# Reading a nanobody interface, one candidate at a time

Our target is the C-terminal domain-containing protein of an extracellular endo-alpha-(1->5)-L-arabinanase from Cytophagales, and our binder is a nanobody.

The target sequence: MKTILLFCSLIFGLIFTTKAQTSIDITGTWIVQVETDMGSGTPTFVLKQEGEKITGTYTGTFGTSEVTGTLKGEVLHLEISIDGNTLRYDGTASATELKGKVDLAGMATGTFVGKKK

The starting nanobody: QVQLVETGGGLVQAGGSLRLSCATSGFSILLASGGWYRQAPGKERELVASINIFGGTDYADSVKGRFTISRDNAKNTISLEMNSLKPDDTAVYYCNILQKPRGRIENWGQGTQVTVSS

We number residues sequentially along each chain, without an antibody numbering scheme. Every structure and outcome here is a computed prediction, and none has been checked by experiment.

Now the site. The target offers a largely nonpolar surface formed by Met38, Phe62, Leu104 and Met107, beside a strand running through Gly39, Ser40 and Gly41. The nanobody reaches it with all three binding loops: Leu30 and Leu31 in CDR1, residues 52 to 54 in CDR2, and residues 99 to 101 in CDR3. We compare each candidate with the parent sequence, meaning the best design so far.

## 1. Positions 31, 54 and 102

We begin with Leu31 to Tyr, Phe54 to Leu and Arg102 to Leu. Leu31 touches the target's Phe62, Asn85 and Met107. Phe54 lies across its glycine-rich strand, Phe62 and Leu104, while Arg102 has no lasting contact.

These replacements are predicted to reduce affinity sharply. No reliable complex emerges, so we can only infer a cause: leucine may cover the strand less well than a flat ring.

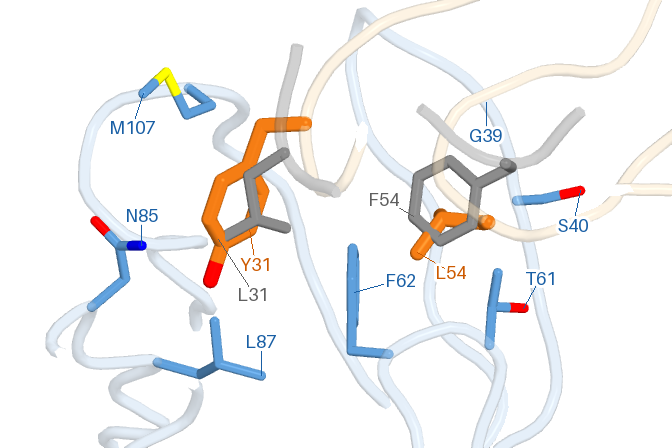
Phe54 to Leu and Leu31 to Tyr near target Gly39, Ser40, Phe62 and Asn85, with old side chains gray, new ones orange and target residues blue. Each close-up shows one of several predicted models, with close polar atoms joined by dashes; some don't hold up in repeat predictions, and the text doesn't count them.

## 2. Positions 30 and 101

Next come Leu30 to Val and Pro101 to Leu. Leu30 rests against the target's Phe62, and Pro101 against its Met107.

The predicted call: better, and this becomes the parent sequence. Val30 adds target Ile82 and Asp83, Leu101 adds Gly106, and the binder's Ser28 gains a hydrogen bond to Asp83. The shorter valine may let CDR1 settle closer, though either replacement could be responsible.

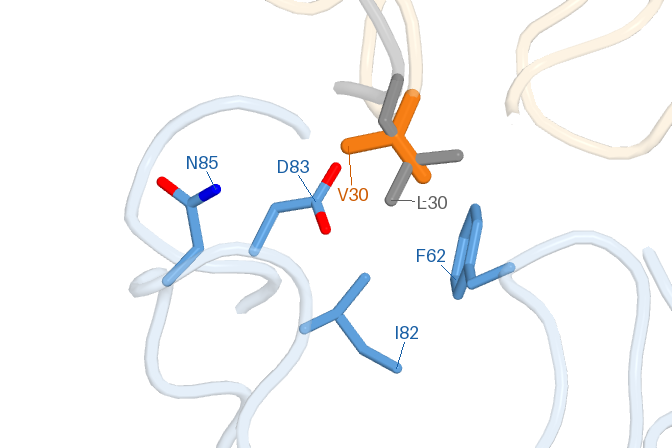
Leu30 to Val beside target Phe62, Ile82, Asp83 and Asn85.

## 3. Positions 30, 100 and 101

Here we have Val30 to Leu, Lys100 to Phe and Leu101 to His. Val30 touches target Phe62, Ile82 and Asp83. Lys100 forms a salt bridge with target Asp37 and, like Leu101, contacts Met107.

The modelled consequence for complex formation is a large loss. Leu30 gives up Asp83, Phe100 meets Gly106 and Met107 but cannot form the salt bridge, and His101 only grazes Asn85. Both loops probably pay a price.

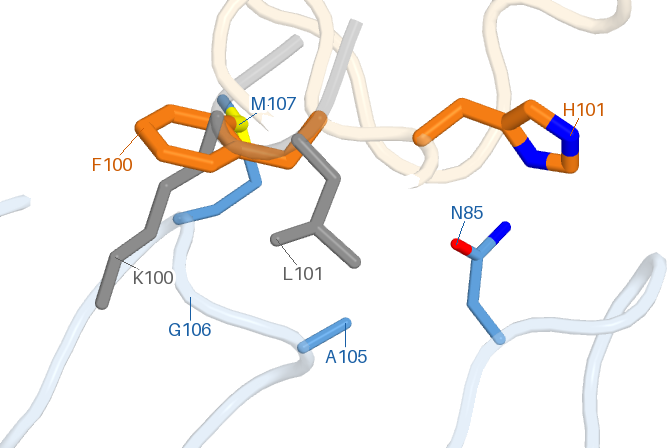
Lys100 to Phe and Leu101 to His near target Asn85, Gly106 and Met107, with the old binder laid onto the new pose.

## 4. Positions 28, 54 and 101

Consider Ser28 to Tyr, Phe54 to Gln and Leu101 to Tyr. Ser28 hydrogen-bonds to target Asp83, Phe54 covers the strand and Phe62, and Leu101 touches Gly106 and Met107.

This combination is expected to weaken binding greatly, and the model finds no dependable pose. Polar glutamine seems a poor substitute for the ring, and tyrosine may be too long to preserve serine's bond.

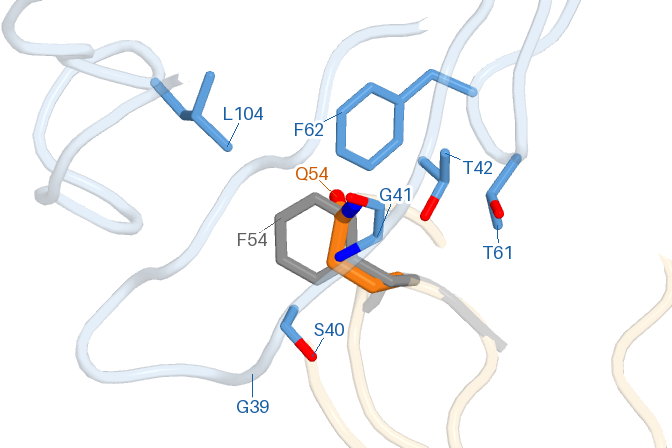
Phe54 to Gln near target Gly39, Ser40, Gly41 and Phe62, with the variant laid onto the earlier design's pose.

## 5. Positions 98, 100 and 101

Within CDR3, we take Leu98 to Ile, Lys100 to Arg and Leu101 to Pro. Leu98 skims target Met38, Lys100 pairs with Asp37, and Leu101 leans on Gly106 and Met107.

The computed call: worse. Arg100 touches Met107 but makes no salt bridge, so keeping a charge does not guarantee keeping its partner. Ile98 and Pro101 make only glancing contacts, and the binder's Gln99 leaves Met107, suggesting a looser CDR3.

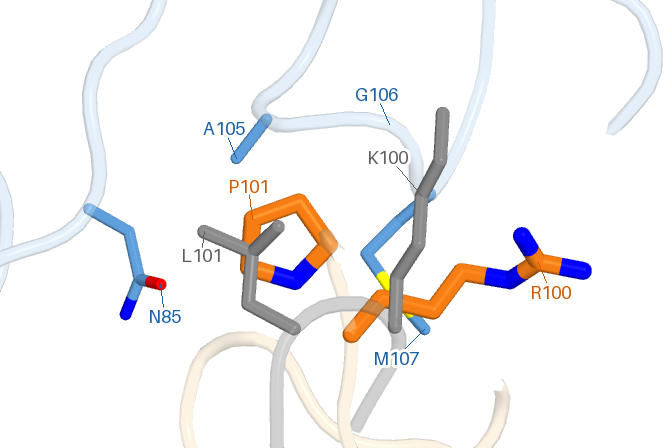
Lys100 to Arg and Leu101 to Pro near target Ala105, Gly106 and Met107, with the old binder laid onto the new pose.

## 6. Positions 30, 54 and 101

Now take Val30 to Ser, Phe54 to Leu and Leu101 to Val. The old residues contact, respectively, the target's Phe62 and Ile82, its glycine-rich strand, and its Met107.

For complex formation, the prediction is a heavy loss, with no trustworthy arrangement of the pair. All three side chains shrink, which plausibly removes too much nonpolar surface.

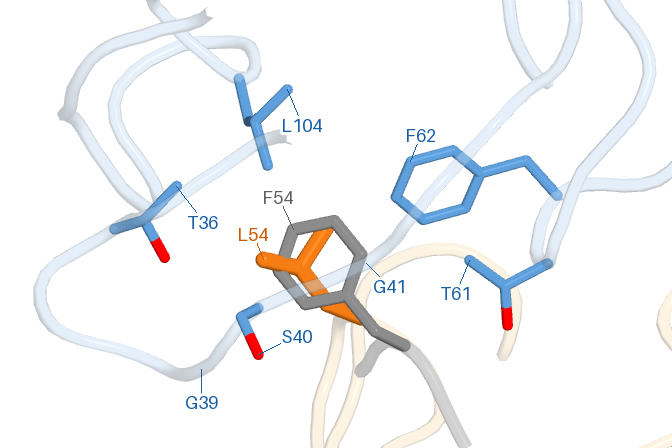
Phe54 to Leu against target Thr36, Gly39, Ser40, Gly41 and Phe62.

## 7. Positions 31, 33 and 101

This candidate carries Leu31 to Met, Ser33 to Ile and Leu101 to Tyr. Leu31 meets target Phe62, Asn85 and Met107, Ser33 hardly reaches Met38, and Leu101 touches Gly106 and Met107.

The replacements are predicted to enhance affinity, and we carry all three forward. Met31 keeps Phe62 and Asn85 and trades Met107 for Leu87, Leu104 and Ala105. Ile33 contacts both Met38 and Met107, while Tyr101 just brushes Ala105. The gain probably comes from CDR1, where flexible methionine can follow an uneven surface and isoleucine supplies nonpolar bulk, but neither is tested alone.

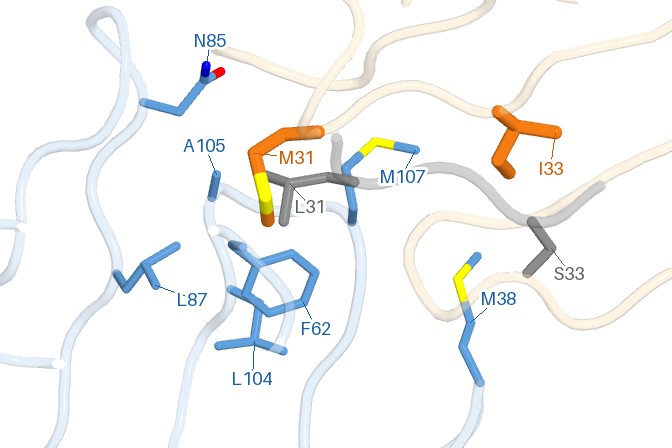
Leu31 to Met and Ser33 to Ile among target Met38, Phe62, Leu87, Leu104 and Met107.

## 8. Positions 31, 33 and 53

We try Met31 to Phe, Ile33 to Ser and Ile53 to Leu. Met31 spans the target from Phe62 to Ala105, Ile33 touches both its interface methionines, and Ile53 meets Phe62, Leu104 and Met107.

The predicted call: much worse. Ser33 scarcely reaches the methionines, and Leu53 contacts only Met38 and Phe62. Phe31 exchanges Leu104 for Ile82, which the binder's Val30 loses, so the ring may displace its neighbour.

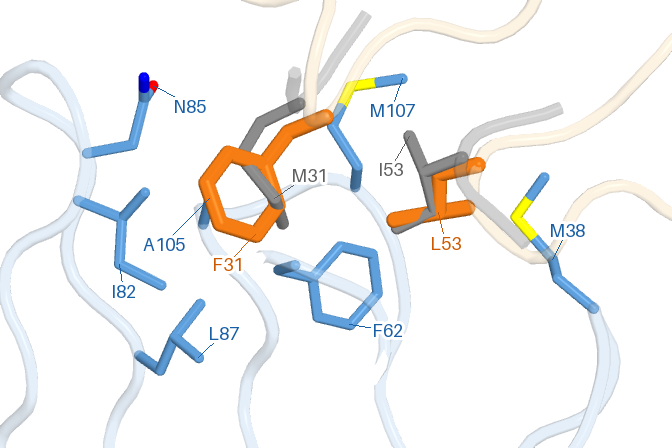
Met31 to Phe and Ile53 to Leu near target Met38, Phe62, Ile82 and Leu87.

## 9. Positions 31 and 53

What about Met31 to Phe and Ile53 to Leu, with Ile33 retained? Both old residues touch target Phe62 and Leu104.

The expected effect on complex formation is a large loss. Phe31 again misses Leu104, Leu53 swaps Met107 for Met38, and Val30 again loses Ile82. Keeping Ile33 does not rescue the pair, suggesting that shape matters as well as hydrophobicity.

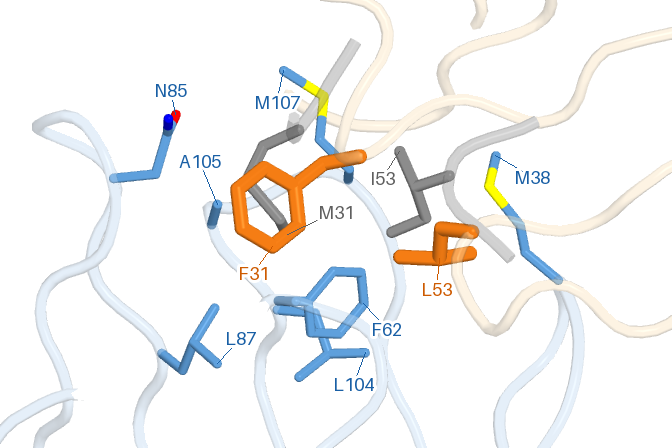
Met31 to Phe and Ile53 to Leu near target Phe62, Leu87, Leu104 and Met107.

## 10. Positions 31 and 101

Here Met31 to Phe comes with Tyr101 to Pro. Met31 contacts the patch around target Leu87 and Leu104, while Tyr101 grazes Ala105.

The pair is predicted to reduce affinity. Pro101 gains Met107, but Phe31 misses Leu104 and takes over Val30's contact with Ile82. That recurring pattern points to the rigid ring as the likely problem.

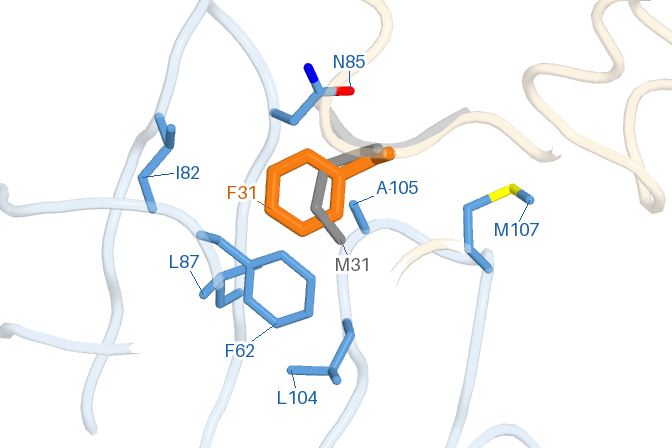
Met31 to Phe among target Phe62, Ile82, Leu87 and Leu104.

## 11. Positions 32, 54 and 98

Next are Ala32 to Val, Phe54 to Gly and Leu98 to Met. Ala32 and Leu98 lightly touch target Met107, whereas Phe54 covers Thr36, Met38 through Ser40, Phe62 and Leu104.

The modelled call: far worse, with no convincing complex. Glycine removes the whole side chain behind that broad contact, making it the leading suspect.

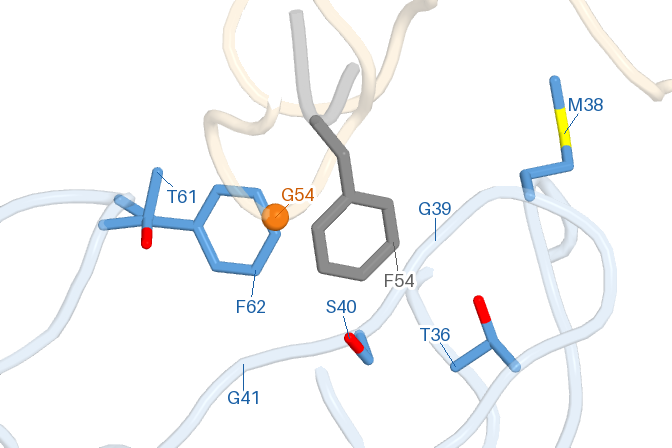
Phe54 to Gly beside target Thr36, Met38, Gly39, Ser40 and Phe62.

## 12. Positions 98 and 101

We turn to Leu98 to Gly and Tyr101 to Lys. The old residues only skim the target, at Met107 and Ala105 respectively.

The computed consequence for binding is a steep loss. Gly98 makes no stable contact and Lys101 grazes Gly106. Elsewhere, Val30 loses target Ile82, Met31 loses Ala105 and Ile53 loses Leu104. The local contacts explain little; perhaps Leu98 supports the loops from within.

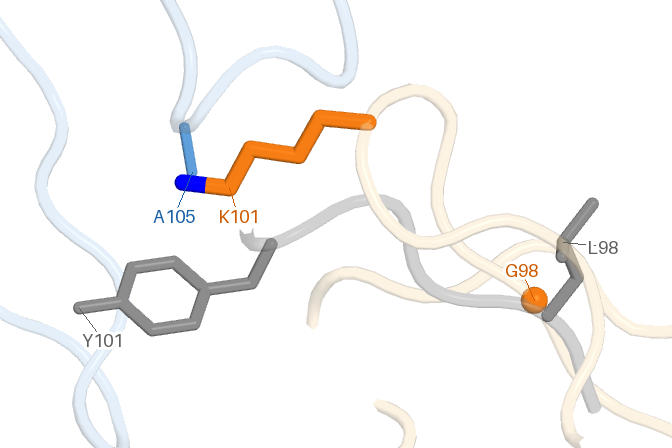
Tyr101 to Lys and Leu98 to Gly with target Ala105, the old binder laid onto the new pose.

## 13. Positions 31 and 33

In CDR1, we take Met31 to Tyr and Ile33 to Pro. Met31 reaches target Leu87 and Leu104, and Ile33 lies against Met38 and Met107.

These replacements are expected to reduce affinity severely, and no pose is reliable. Tyrosine may fit as awkwardly as phenylalanine appears to, while proline could distort the backbone.

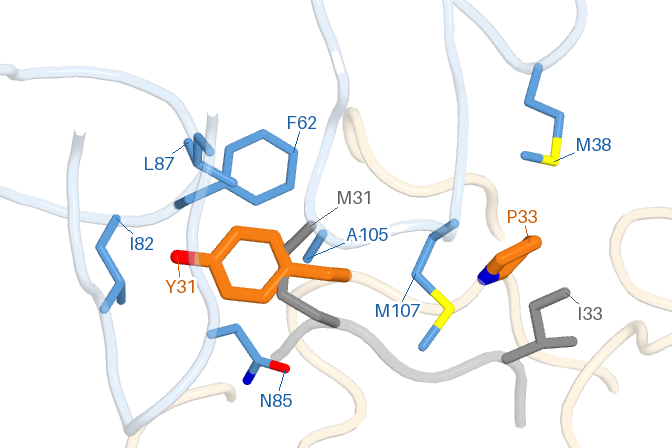
Met31 to Tyr and Ile33 to Pro near target Met38, Phe62, Leu87 and Met107.

## 14. Positions 52 and 53

In CDR2, we have Asn52 to Phe and Ile53 to Glu. Asn52 hydrogen-bonds to the backbone of target Met38, and Ile53 touches Phe62, Leu104 and Met107.

The predicted call: much worse, without a credible bound structure. Phenylalanine's side chain cannot make that bond, and glutamate would put a charge among nonpolar groups. Either could be costly.

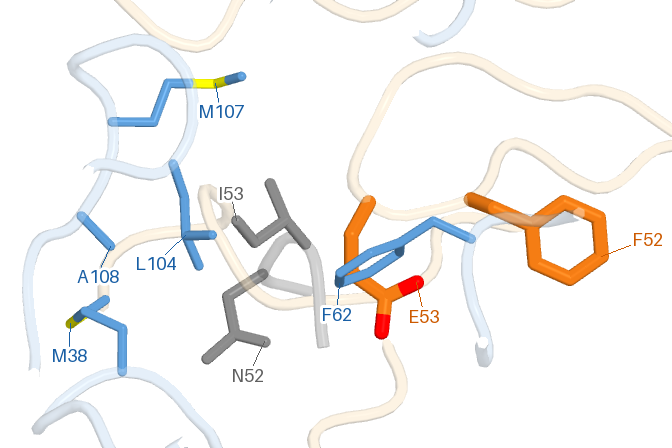
Ile53 to Glu and Asn52 to Phe near target Met38, Phe62, Leu104 and Met107.

## 15. Positions 28 and 52

Now come Ser28 to Tyr and Asn52 to Asp. Each old residue makes a hydrogen bond, to target Asp83 and the Met38 backbone respectively.

The modelled result for complex formation is a major loss. Both bonds disappear: Tyr28 brushes Met107 and Asp52 rests on Gly39. The binder's Met31 also leaves Asn85 and Leu87. Aspartate lacks asparagine's hydrogen-bond donor, and these two bonds may help hold the binder in register.

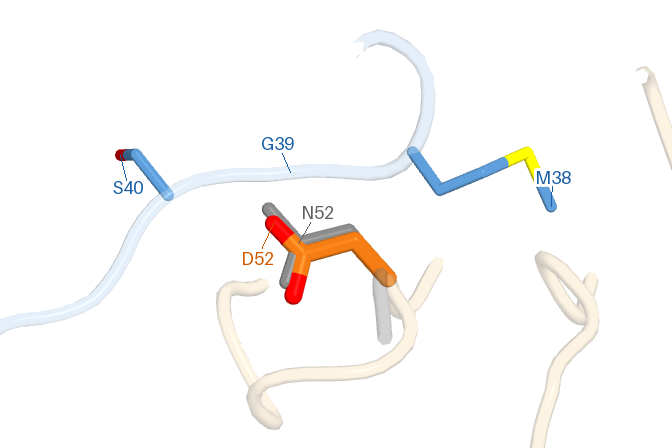
Asn52 to Asp near target Met38, Gly39 and Ser40, with the old binder laid onto the new pose.

## 16. Positions 28, 30 and 99

Consider Ser28 to Ile, Val30 to Ile and Gln99 to Gly. Ser28 bonds to target Asp83, Val30 touches Phe62 and Ile82, and Gln99 skims Asn85 and Met107.

The combination is predicted to cut affinity sharply, leaving no well-defined complex. Position 28 loses its hydroxyl, and two larger side chains may crowd this edge.

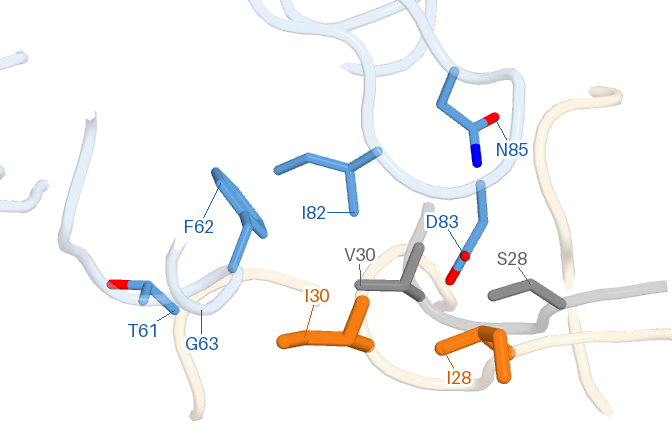
Val30 to Ile and Ser28 to Ile near target Phe62, Ile82 and Asp83.

## 17. Positions 34 and 101

This candidate has Gly34 to Ala and Tyr101 to Pro. Gly34 has no regular target contact, and Tyr101 only brushes target Ala105.

The computed call: better, so we keep both. Pro101 rests on Ala105 and Met107, and Gln99 takes up contact with Met107 as Lys100 leaves it. Val30 regains Asp83, and Ile53 adds Met38. Ala34 stays off the target, so any contribution is probably indirect, perhaps by stiffening the backbone. Proline accompanied a loss in candidate 10, so its context seems to matter.

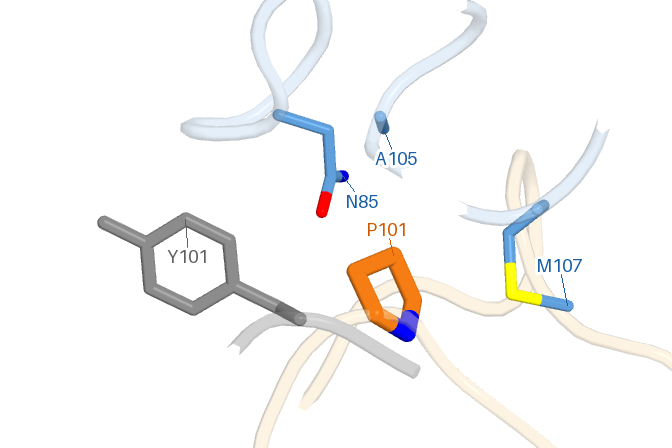
Tyr101 to Pro beside target Asn85, Ala105 and Met107.

## What this target asks of a binder

Candidate 17 is our best design, predicted to bind far better than the start, with a confidently modelled interface. It carries Leu30 to Val, Leu31 to Met, Ser33 to Ile and Gly34 to Ala, with position 101 back at its original proline.

Its sequence: QVQLVETGGGLVQAGGSLRLSCATSGFSIVMAIAGWYRQAPGKERELVASINIFGGTDYADSVKGRFTISRDNAKNTISLEMNSLKPDDTAVYYCNILQKPRGRIENWGQGTQVTVSS

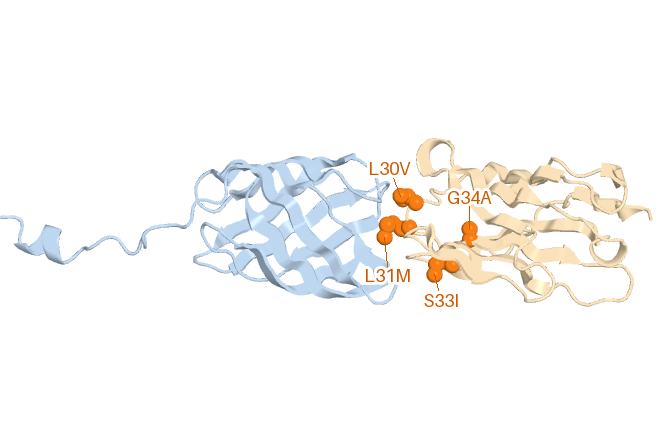
The whole final complex, with the target pale blue, the binder pale orange and the side chains that differ from the start as orange spheres.

The predictions favor a closely fitted nonpolar centre. On the binder, that means a flat Phe54 over the target's Gly39 and Ser40, a compact Val30 by Phe62 and Ile82, and a flexible Met31 reaching Leu87 and Leu104. Branched isoleucines at 33 and 53 cover the target's Met38 and Met107. In CDR3, Gln99 and Pro101 also meet Met107, although position 101 accepts leucine or tyrosine in suitable company.

They also favor two small polar anchors: Ser28 for the target's Asp83, and Asn52 for its Met38 backbone. Because replacements always come in groups, the warnings remain inferences. The predictions argue against giving up Phe54, aromatic rings at 31, bulk at 28, charge at 52 or 53, and glycine at 98.